The target is the N-terminal domain of a TnsA endonuclease from the bacterium Terasakiella pusilla; TnsA proteins cut DNA at transposon ends during Tn7-type transposition. The binder is a nanobody. Every structure and every change in binding below comes from a computational model, and none has been observed in an experiment.

Target sequence: MPRTIPLSKGNHITGFHPIRPGHGMVAFESKLECDFLSWITKFGGNPTVTSQPLTTKYLDHNNIWRKYTPDFLITYPTLIPVQLQKWNFSTNTIIEIKYSAEAEKKSATIQRKLNAVRKIGYRTVLLTEIDITGEPYE

Starting nanobody, the first baseline: EVQLVESGGGLVQAGGSLGLSCSASGLTFDILSTGWYRQAPGKQREFVARIFNNGDTNYADTVKGRFTISRDNAKNTVYLQMNSLKPEDTAVYYCSSHDNLGREYWGQGTLVTVSS

Backbone model:
Amino acid sequence: MPRTIPLSKGNHITGFHPIRPGHGMVAFESKLECDFLSWITKFGGNPTVTSQPLTTKYLDHNNIWRKYTPDFLITYPTLIPVQLQKWNFSTNTIIEIKYSAEAEKKSATIQRKLNAVRKIGYRTVLLTEIDITGEPYE
Amino acid sequence: EVQLVESGGGLVQAGGSLGLSCSASGLTFDILSTGWYRQAPGKQREFVARIFNNGDTNYADTVKGRFTISRDNAKNTVYLQMNSLKPEDTAVYYCSSHDNLGREYWGQGTLVTVSS
């Protein structure tokens, strides 16, 4: 099987995804992000999803300050859907989305980024394609 | 155009209480959350408390049980009630908000001094 060499900006799938009628559209910048938006809307609960909701700084392994912008913030007005209780969701949760191979390869860096966001008062959840494609049918 | 203004700082004895306010003006987009931070001389700025637009809150471990964040939407004002103050709470306190476009706004800070 030939190996596909992705083009950086030319292979990004971008667009806008509705969450619910009358509440606008959410930007996405990859197929996996689009799949997440489709997946999360299946559980109901009337969420609001904000793409790229904040930028924070974290210290990398060389003690150099770097910037991190998470993929989404999801907000539920009152209660989270029961299907999400197996993850660390709250009614306001920062979502980071990675393909599982990248999540494994960059595990230490991802944890530094998520820890920086947790230290400023956010709950975080890391999701991969494995979580998203299999979760409604676990 | 968006402005955050902190007020309520001052000198207080250890064990005392002080209330801070963060008033917002010029808002054109929804605010997702507002946080309080503090910076003591010679130290890095640290997170204190956060309130989200749905009313949920989160606190740094060092202030849990002593500090309370709250909001009055009619006044576009976020409050930080600080009780059981300790000398190590001495710092310049800043508020910061994020809107639904990912923009970050900061106030100028208000000094809190806790004397023993």

Numbering is sequential along each chain as shown, not an antibody scheme.

The site on the target is a mixed surface. Strand residues Thr50, Thr75 and Asn92 sit beside loop residues Gln52 to Thr55, Tyr76, Pro77, Ser90, Thr91, Gly121 and Tyr122, with Lys119 and Ile120 at a helix end. In the starting model, the binder's CDR2 does much of the work. Its Arg50 hydrogen-bonds to the backbone of target Ile120 and packs against Tyr122, Phe52 lies on Asn92 and Tyr122, and Asn54 hydrogen-bonds to Thr91, Asn92 and the backbone of Tyr76. Binder framework residues Tyr37 and Phe47 cover Ile120 and its neighbors. Each round tests one or more mutations on the current baseline.

**Round 1: Asp56 to Tyr**

Q: With respect to the target, would you kindly let me know whether the Asp56 to Tyr variant is predicted to be an improvement on the baseline?

A: No, it is predicted to be a large step backward. Asp56, in CDR2, hydrogen-bonds to target Thr91. With Tyr56 the whole modelled pose changes: the new ring packs among target residues Thr14, Phe28, Ser30, Lys31 and Cys34, and its side chain hydrogen-bonds to the backbone of Lys31. Tyr56 has plenty of contacts, but probably at the expense of the original site. The baseline stays.

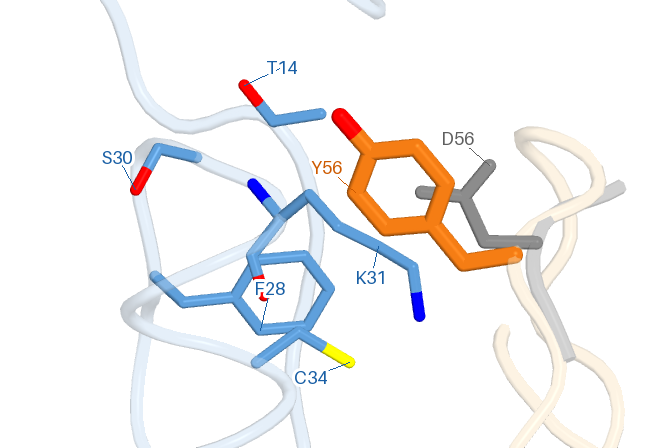
Asp56 to Tyr, with the old side chain in gray, the new one in orange and target residues Thr14, Phe28, Ser30, Lys31 and Cys34 in blue; the old binder is laid onto the new pose. Dashes in these pictures mark polar contacts in a single prediction; the text counts only contacts that most of the models share.

**Round 2: Ser33 to Thr and Asn54 to Glu**

Q: Does combining Ser33 to Thr with Asn54 to Glu reduce the binder's predicted affinity for the target?

A: Yes, predicted affinity seems to fall sharply. Ser33, in CDR1, hydrogen-bonds to target Tyr122, while Asn54 serves Thr91, Asn92 and the backbone of Tyr76. The model cannot place the double mutant reliably, so its new contacts are unknown. Glu54 brings a negative charge where a neutral amide fitted, which may hurt, but the two mutations cannot be separated. The baseline stays.

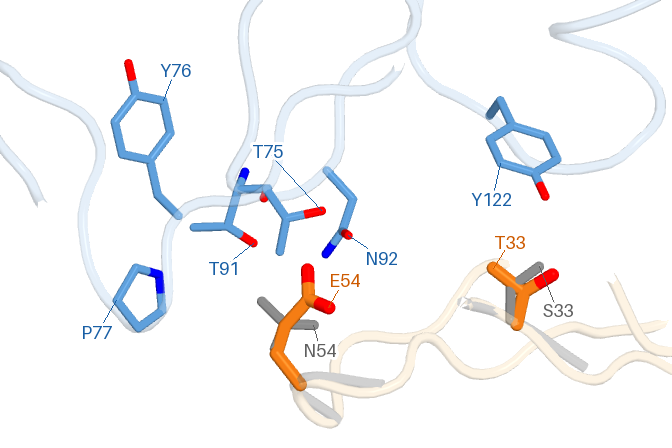
Ser33 to Thr and Asn54 to Glu, laid onto the earlier design's pose, with target residues Thr75, Tyr76, Pro77, Thr91, Asn92 and Tyr122.

**Round 3: Asp56 to Phe and Asp99 to Val**

Q: Does pairing Asp56 to Phe with Asp99 to Val make this a weaker predicted binder of the target?

A: No, a stronger one is predicted. Phe56 gives up the hydrogen bond to target Thr91 and instead packs on Thr78 and Thr91. In CDR3, residue 99 only grazes Pro53 before and after. Nearby, binder His98 gains packing and a hydrogen bond with Tyr122, while Asn58 loses its packing on Gly121. Nonpolar contact may repay the lost hydrogen bond, though neither mutation can be credited alone. Phe56 and Val99 both join the baseline.

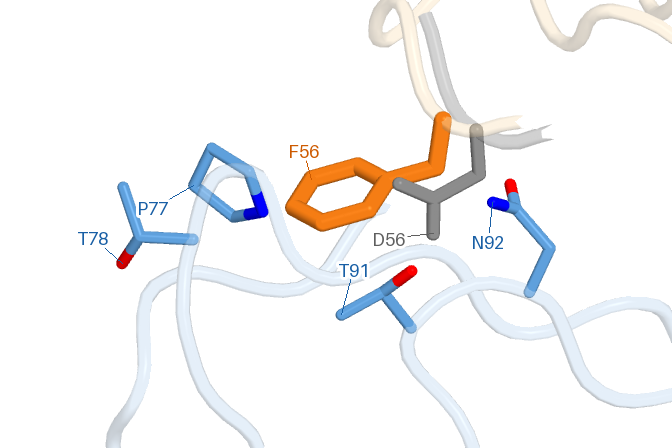
Asp56 to Phe, with target residues Pro77, Thr78, Thr91 and Asn92.

**Round 4: Leu32 to Arg and Asn54 to Trp**

Q: Is the pair Leu32 to Arg and Asn54 to Trp deleterious to predicted binding of the target?

A: Yes, strongly deleterious by prediction. Leu32, in CDR1, packs on target Pro53. Asn54 packs on Thr75 and hydrogen-bonds to Asn92 and the backbone of Tyr76. No dependable pose emerges for the variant. A likely reason is that a charged Arg replaces a greasy contact while a bulky Trp replaces a compact polar one, but the blame cannot be divided. The baseline stays.

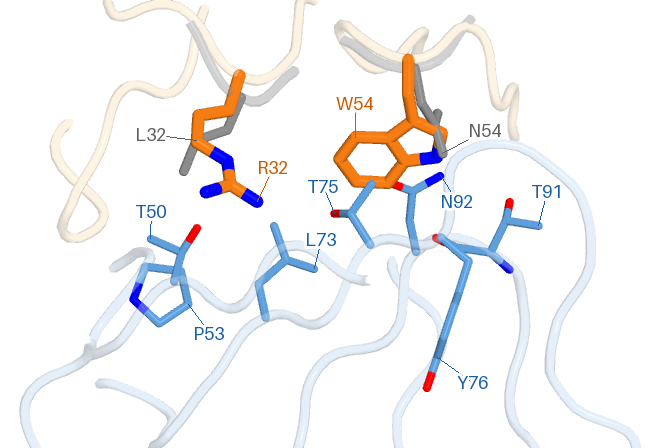
Leu32 to Arg and Asn54 to Trp, laid onto the earlier design's pose, with target residues Thr50, Pro53, Leu73, Thr75, Tyr76, Thr91 and Asn92.

**Round 5: Arg50 to Pro and Asn54 to Ile**

Q: Is the interaction with the target likely to be reinforced by Arg50 to Pro together with Asn54 to Ile?

A: No, it is likely to be badly undermined, according to the model. Arg50 reaches the backbone of target Ile120 and packs on Tyr122; Asn54 holds Asn92 and the backbone of Tyr76. Neither Pro nor Ile has a side chain that can hydrogen-bond, so both sets of polar contacts are probably lost. The modelled pose is too uncertain to confirm this. The baseline stays.

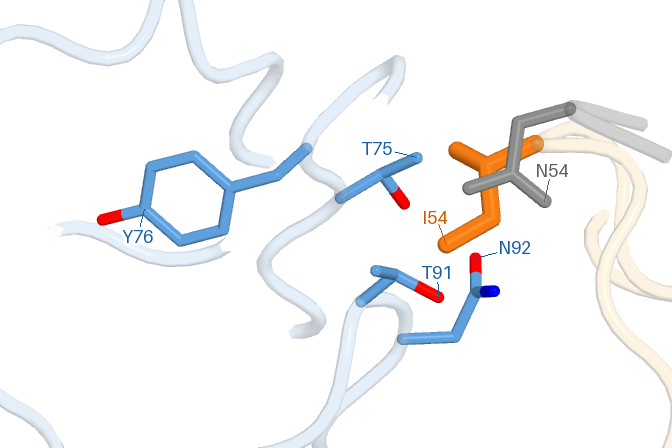
Asn54 to Ile, laid onto the earlier design's pose, with target residues Thr75, Tyr76, Thr91 and Asn92.

**Round 6: Arg50 to Asn and Phe56 to Ser**

Q: With respect to the target, would you kindly let me know whether the variant with Arg50 to Asn and Phe56 to Ser is predicted to be an improvement on the baseline?

A: No, a large step backward is predicted. Asn50 is polar but shorter than Arg and uncharged, so it may not reach Ile120 and Tyr122 on the target. Ser56 is too small to replace the packing of Phe56 on Thr78 and Thr91. The pose is again unreliable, and the shares of the loss are unknown. The baseline stays.

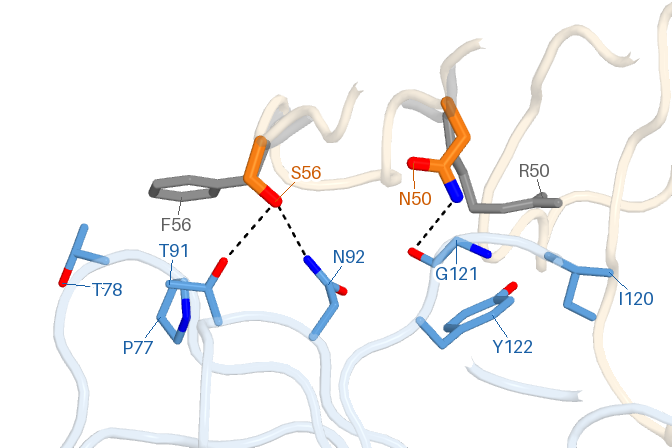
Arg50 to Asn and Phe56 to Ser, with target residues Pro77, Thr78, Thr91, Asn92, Ile120, Gly121 and Tyr122.

**Round 7: Phe56 to Asp and Asn58 to Ser**

Q: Does combining Phe56 to Asp with Asn58 to Ser reduce the binder's predicted affinity for the target?

A: No, predicted affinity seems to increase. Asp56, the starting residue, returns and regains its hydrogen bond to target Thr91, and binder Asn54 now hydrogen-bonds to Thr91 too. Ser58 keeps the hydrogen bond to the backbone of Gly121 and adds packing there. The extra polar contacts plausibly help, but the two mutations arrive together. Asp56 and Ser58 enter the baseline, alongside Val99.

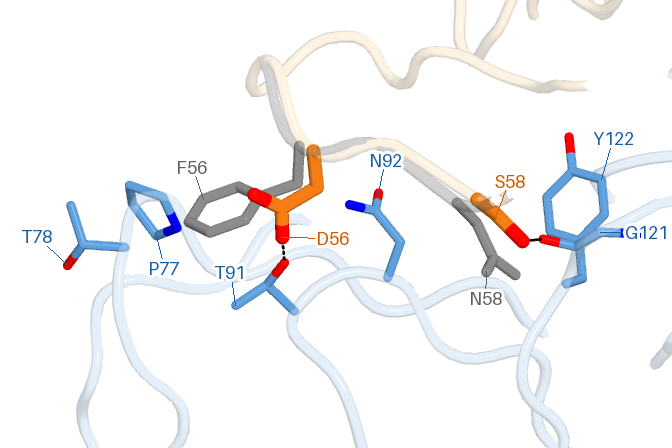
Phe56 to Asp and Asn58 to Ser, with target residues Pro77, Thr78, Thr91, Asn92, Gly121 and Tyr122.

**Round 8: Ser33 to Asn**

Q: Does Ser33 to Asn make this a weaker predicted binder of the target?

A: Yes, much weaker by prediction. Ser33 hydrogen-bonds to target Tyr122. Asn is also polar, so polarity alone does not seem to be enough; its larger side chain may not fit. The model offers no trustworthy pose to check. This mutation stands alone, so the loss belongs to it. The baseline stays.

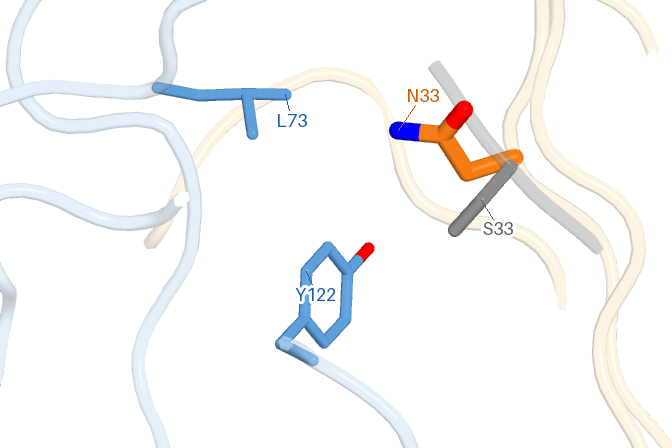
Ser33 to Asn, laid onto the earlier design's pose, with target residues Leu73 and Tyr122.

**Round 9: Asn100 to Gln**

Q: Is Asn100 to Gln deleterious to predicted binding of the target?

A: Yes, strongly deleterious in the model. Yet residue 100, in CDR3, makes no lasting contact with the target as either Asn or Gln. The contacts therefore do not explain the loss. The baseline stays.

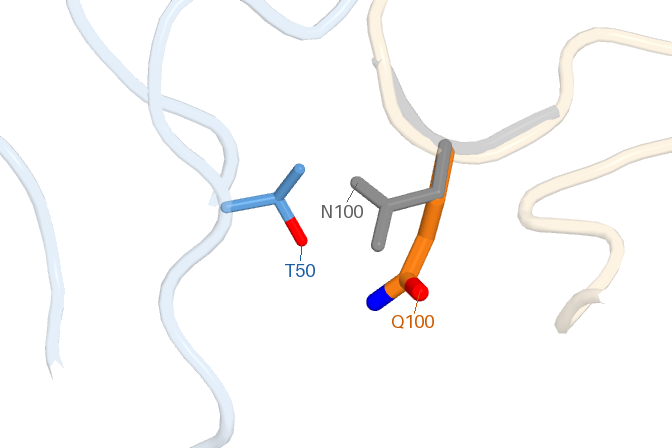
Asn100 to Gln, with target residue Thr50.

**Round 10: Asp56 to Ser and Gly102 to Asp**

Q: Is the interaction with the target likely to be reinforced by Asp56 to Ser together with Gly102 to Asp?

A: No, it is likely to be left about as it is, by prediction. Ser56 trades the hydrogen bond to target Thr91 for one to Asn92. In CDR3, Gly102 merely brushes the target, whereas Asp102 packs on Leu54 and hydrogen-bonds to Thr55 and its backbone. These added contacts bring no net gain, perhaps because a cost elsewhere cancels them. The baseline stays.

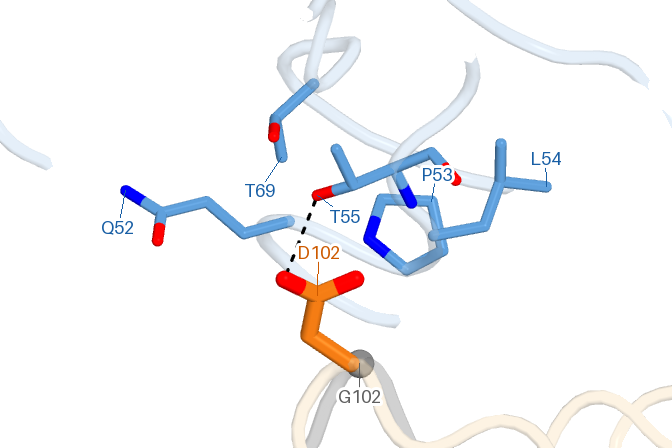
Gly102 to Asp, with target residues Gln52, Pro53, Leu54, Thr55 and Thr69.

**Round 11: Leu32 to Phe and Glu104 to Thr**

Q: With respect to the target, would you kindly let me know whether the variant with Leu32 to Phe and Glu104 to Thr is predicted to be an improvement on the baseline?

A: No, a large step backward is predicted. Leu32 packs on target Thr50, Pro53 and Leu73; Glu104, in CDR3, has only a passing contact with Thr55. Phe is nonpolar like Leu but larger, so crowding is possible. With no reliable pose and two mutations at once, that remains a guess. The baseline stays.

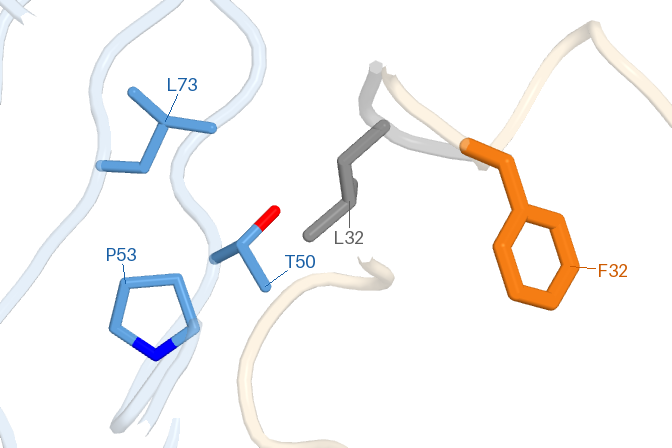
Leu32 to Phe, laid onto the earlier design's pose, with target residues Thr50, Pro53 and Leu73.

**Round 12: Phe52 to Met**

Q: Does Phe52 to Met reduce the binder's predicted affinity for the target?

A: Yes, predicted affinity seems to drop steeply. Phe52 packs on target Asn92 and Tyr122. Met is nonpolar too, but it has no aromatic ring, and that flat surface is probably what is missed. The variant's own pose is not dependable. The baseline stays.

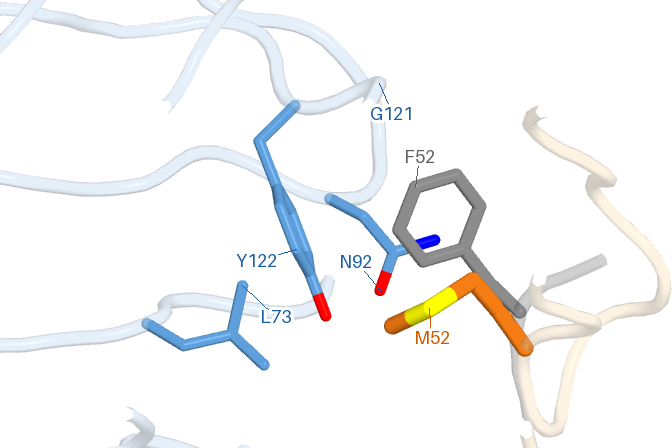
Phe52 to Met, with target residues Leu73, Asn92, Gly121 and Tyr122.

**Round 13: Asn100 to Lys**

Q: Does Asn100 to Lys make this a weaker predicted binder of the target?

A: No, a stronger one is predicted. Like Asn100, Lys100 has no steady contact with the target, so the contacts leave the gain unexplained. Lys is longer than Asn, as Gln is, so length alone cannot account for both results at this position. Lys100 joins the baseline.

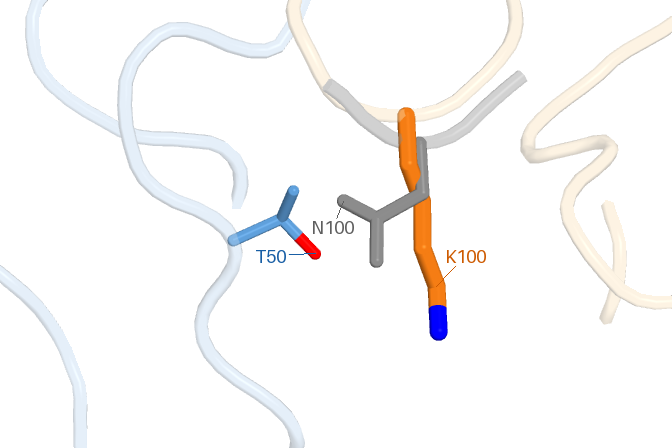
Asn100 to Lys, with target residue Thr50.

**Round 14: Phe52 to Tyr**

Q: Is Phe52 to Tyr deleterious to predicted binding of the target?

A: Yes, plainly deleterious by prediction, though less severely than Met at this position. Tyr52 keeps the packing on target Asn92 and Tyr122 and even adds a hydrogen bond to the backbone of Gly121. The added hydroxyl may carry a cost in burying a polar group that this bond does not repay. The baseline stays.

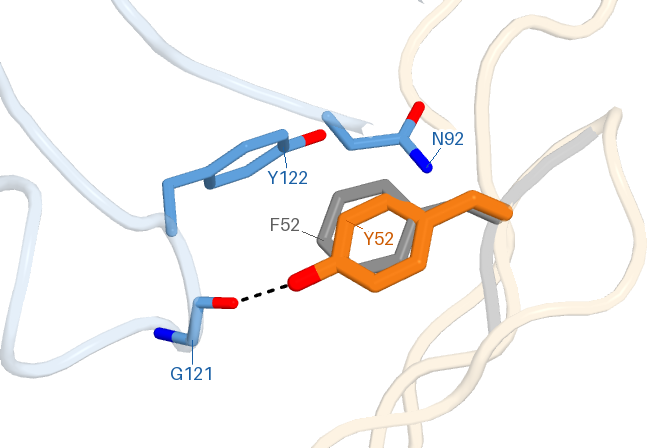
Phe52 to Tyr, with target residues Asn92, Gly121 and Tyr122.

**Round 15: Ser33 to Tyr**

Q: Is the interaction with the target likely to be reinforced by Ser33 to Tyr?

A: No, it is likely to be heavily undermined, the model suggests. Ser33 is small and hydrogen-bonds to target Tyr122. Tyr keeps a hydroxyl but adds a large ring, which probably does not fit the same space. No pose is reliable enough to show where the ring goes. The baseline stays.

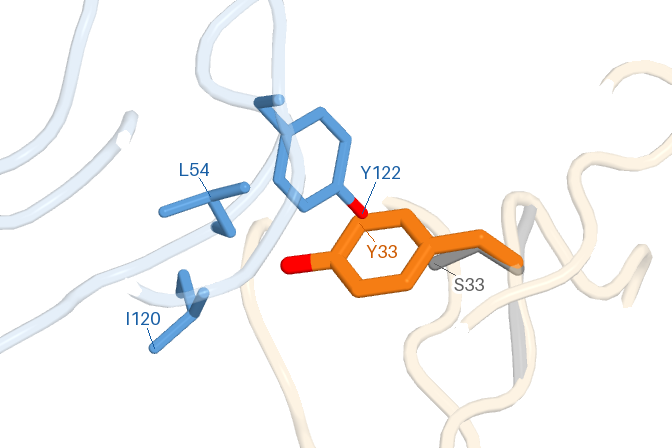
Ser33 to Tyr, laid onto the earlier design's pose, with target residues Leu54, Ile120 and Tyr122.

**The best design and what the target wants**

The best design is the baseline set in round 13. It differs from the start by Asn58 to Ser, Asp99 to Val and Asn100 to Lys, and is predicted to bind far more strongly.

Final sequence: EVQLVESGGGLVQAGGSLGLSCSASGLTFDILSTGWYRQAPGKQREFVARIFNNGDTSYADTVKGRFTISRDNAKNTVYLQMNSLKPEDTAVYYCSSHVKLGREYWGQGTLVTVSS

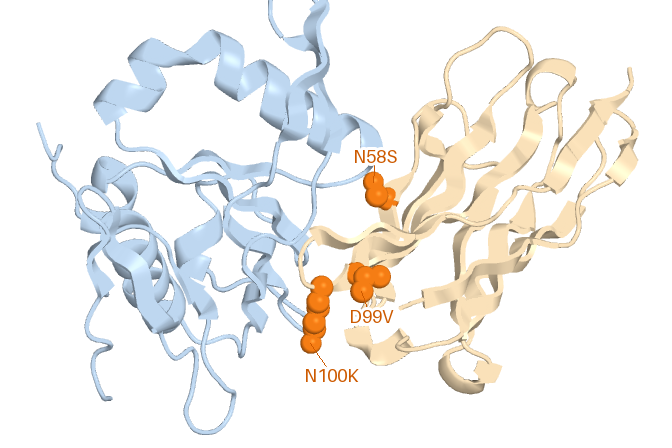
The whole final complex, with the target in pale blue, the binder in pale orange and the side chains that differ from the start as orange spheres.

Q: What does this target want from a binder?

A: The predictions favor an aromatic, nonpolar Phe52 against target Asn92 and Tyr122; Met and Tyr both lose, each tested alone. They favor a small Ser33 beside Tyr122, since Asn and Tyr fail alone and Thr fails in a pair. Keeping Arg50, for Ile120 and Tyr122, and the neutral, polar Asn54, for Thr75, Tyr76, Thr91 and Asn92, also looks wise, as does keeping the nonpolar Leu32 against Thr50 and Pro53. Replacements at these three positions were tried only in pairs, so that advice is less certain.

Position 56 is more forgiving: Asp, Phe and Ser each appear in designs that hold up, though Tyr shifts the pose. Ser58 suits the backbone of Gly121, and Val99 is acceptable near Pro53, but neither was isolated. At position 100, Lys is favored and Gln is to be avoided, for reasons the contacts do not reveal. Finally, added contacts are no guarantee: Tyr52 and Asp102 both gain hydrogen bonds without any predicted gain in binding.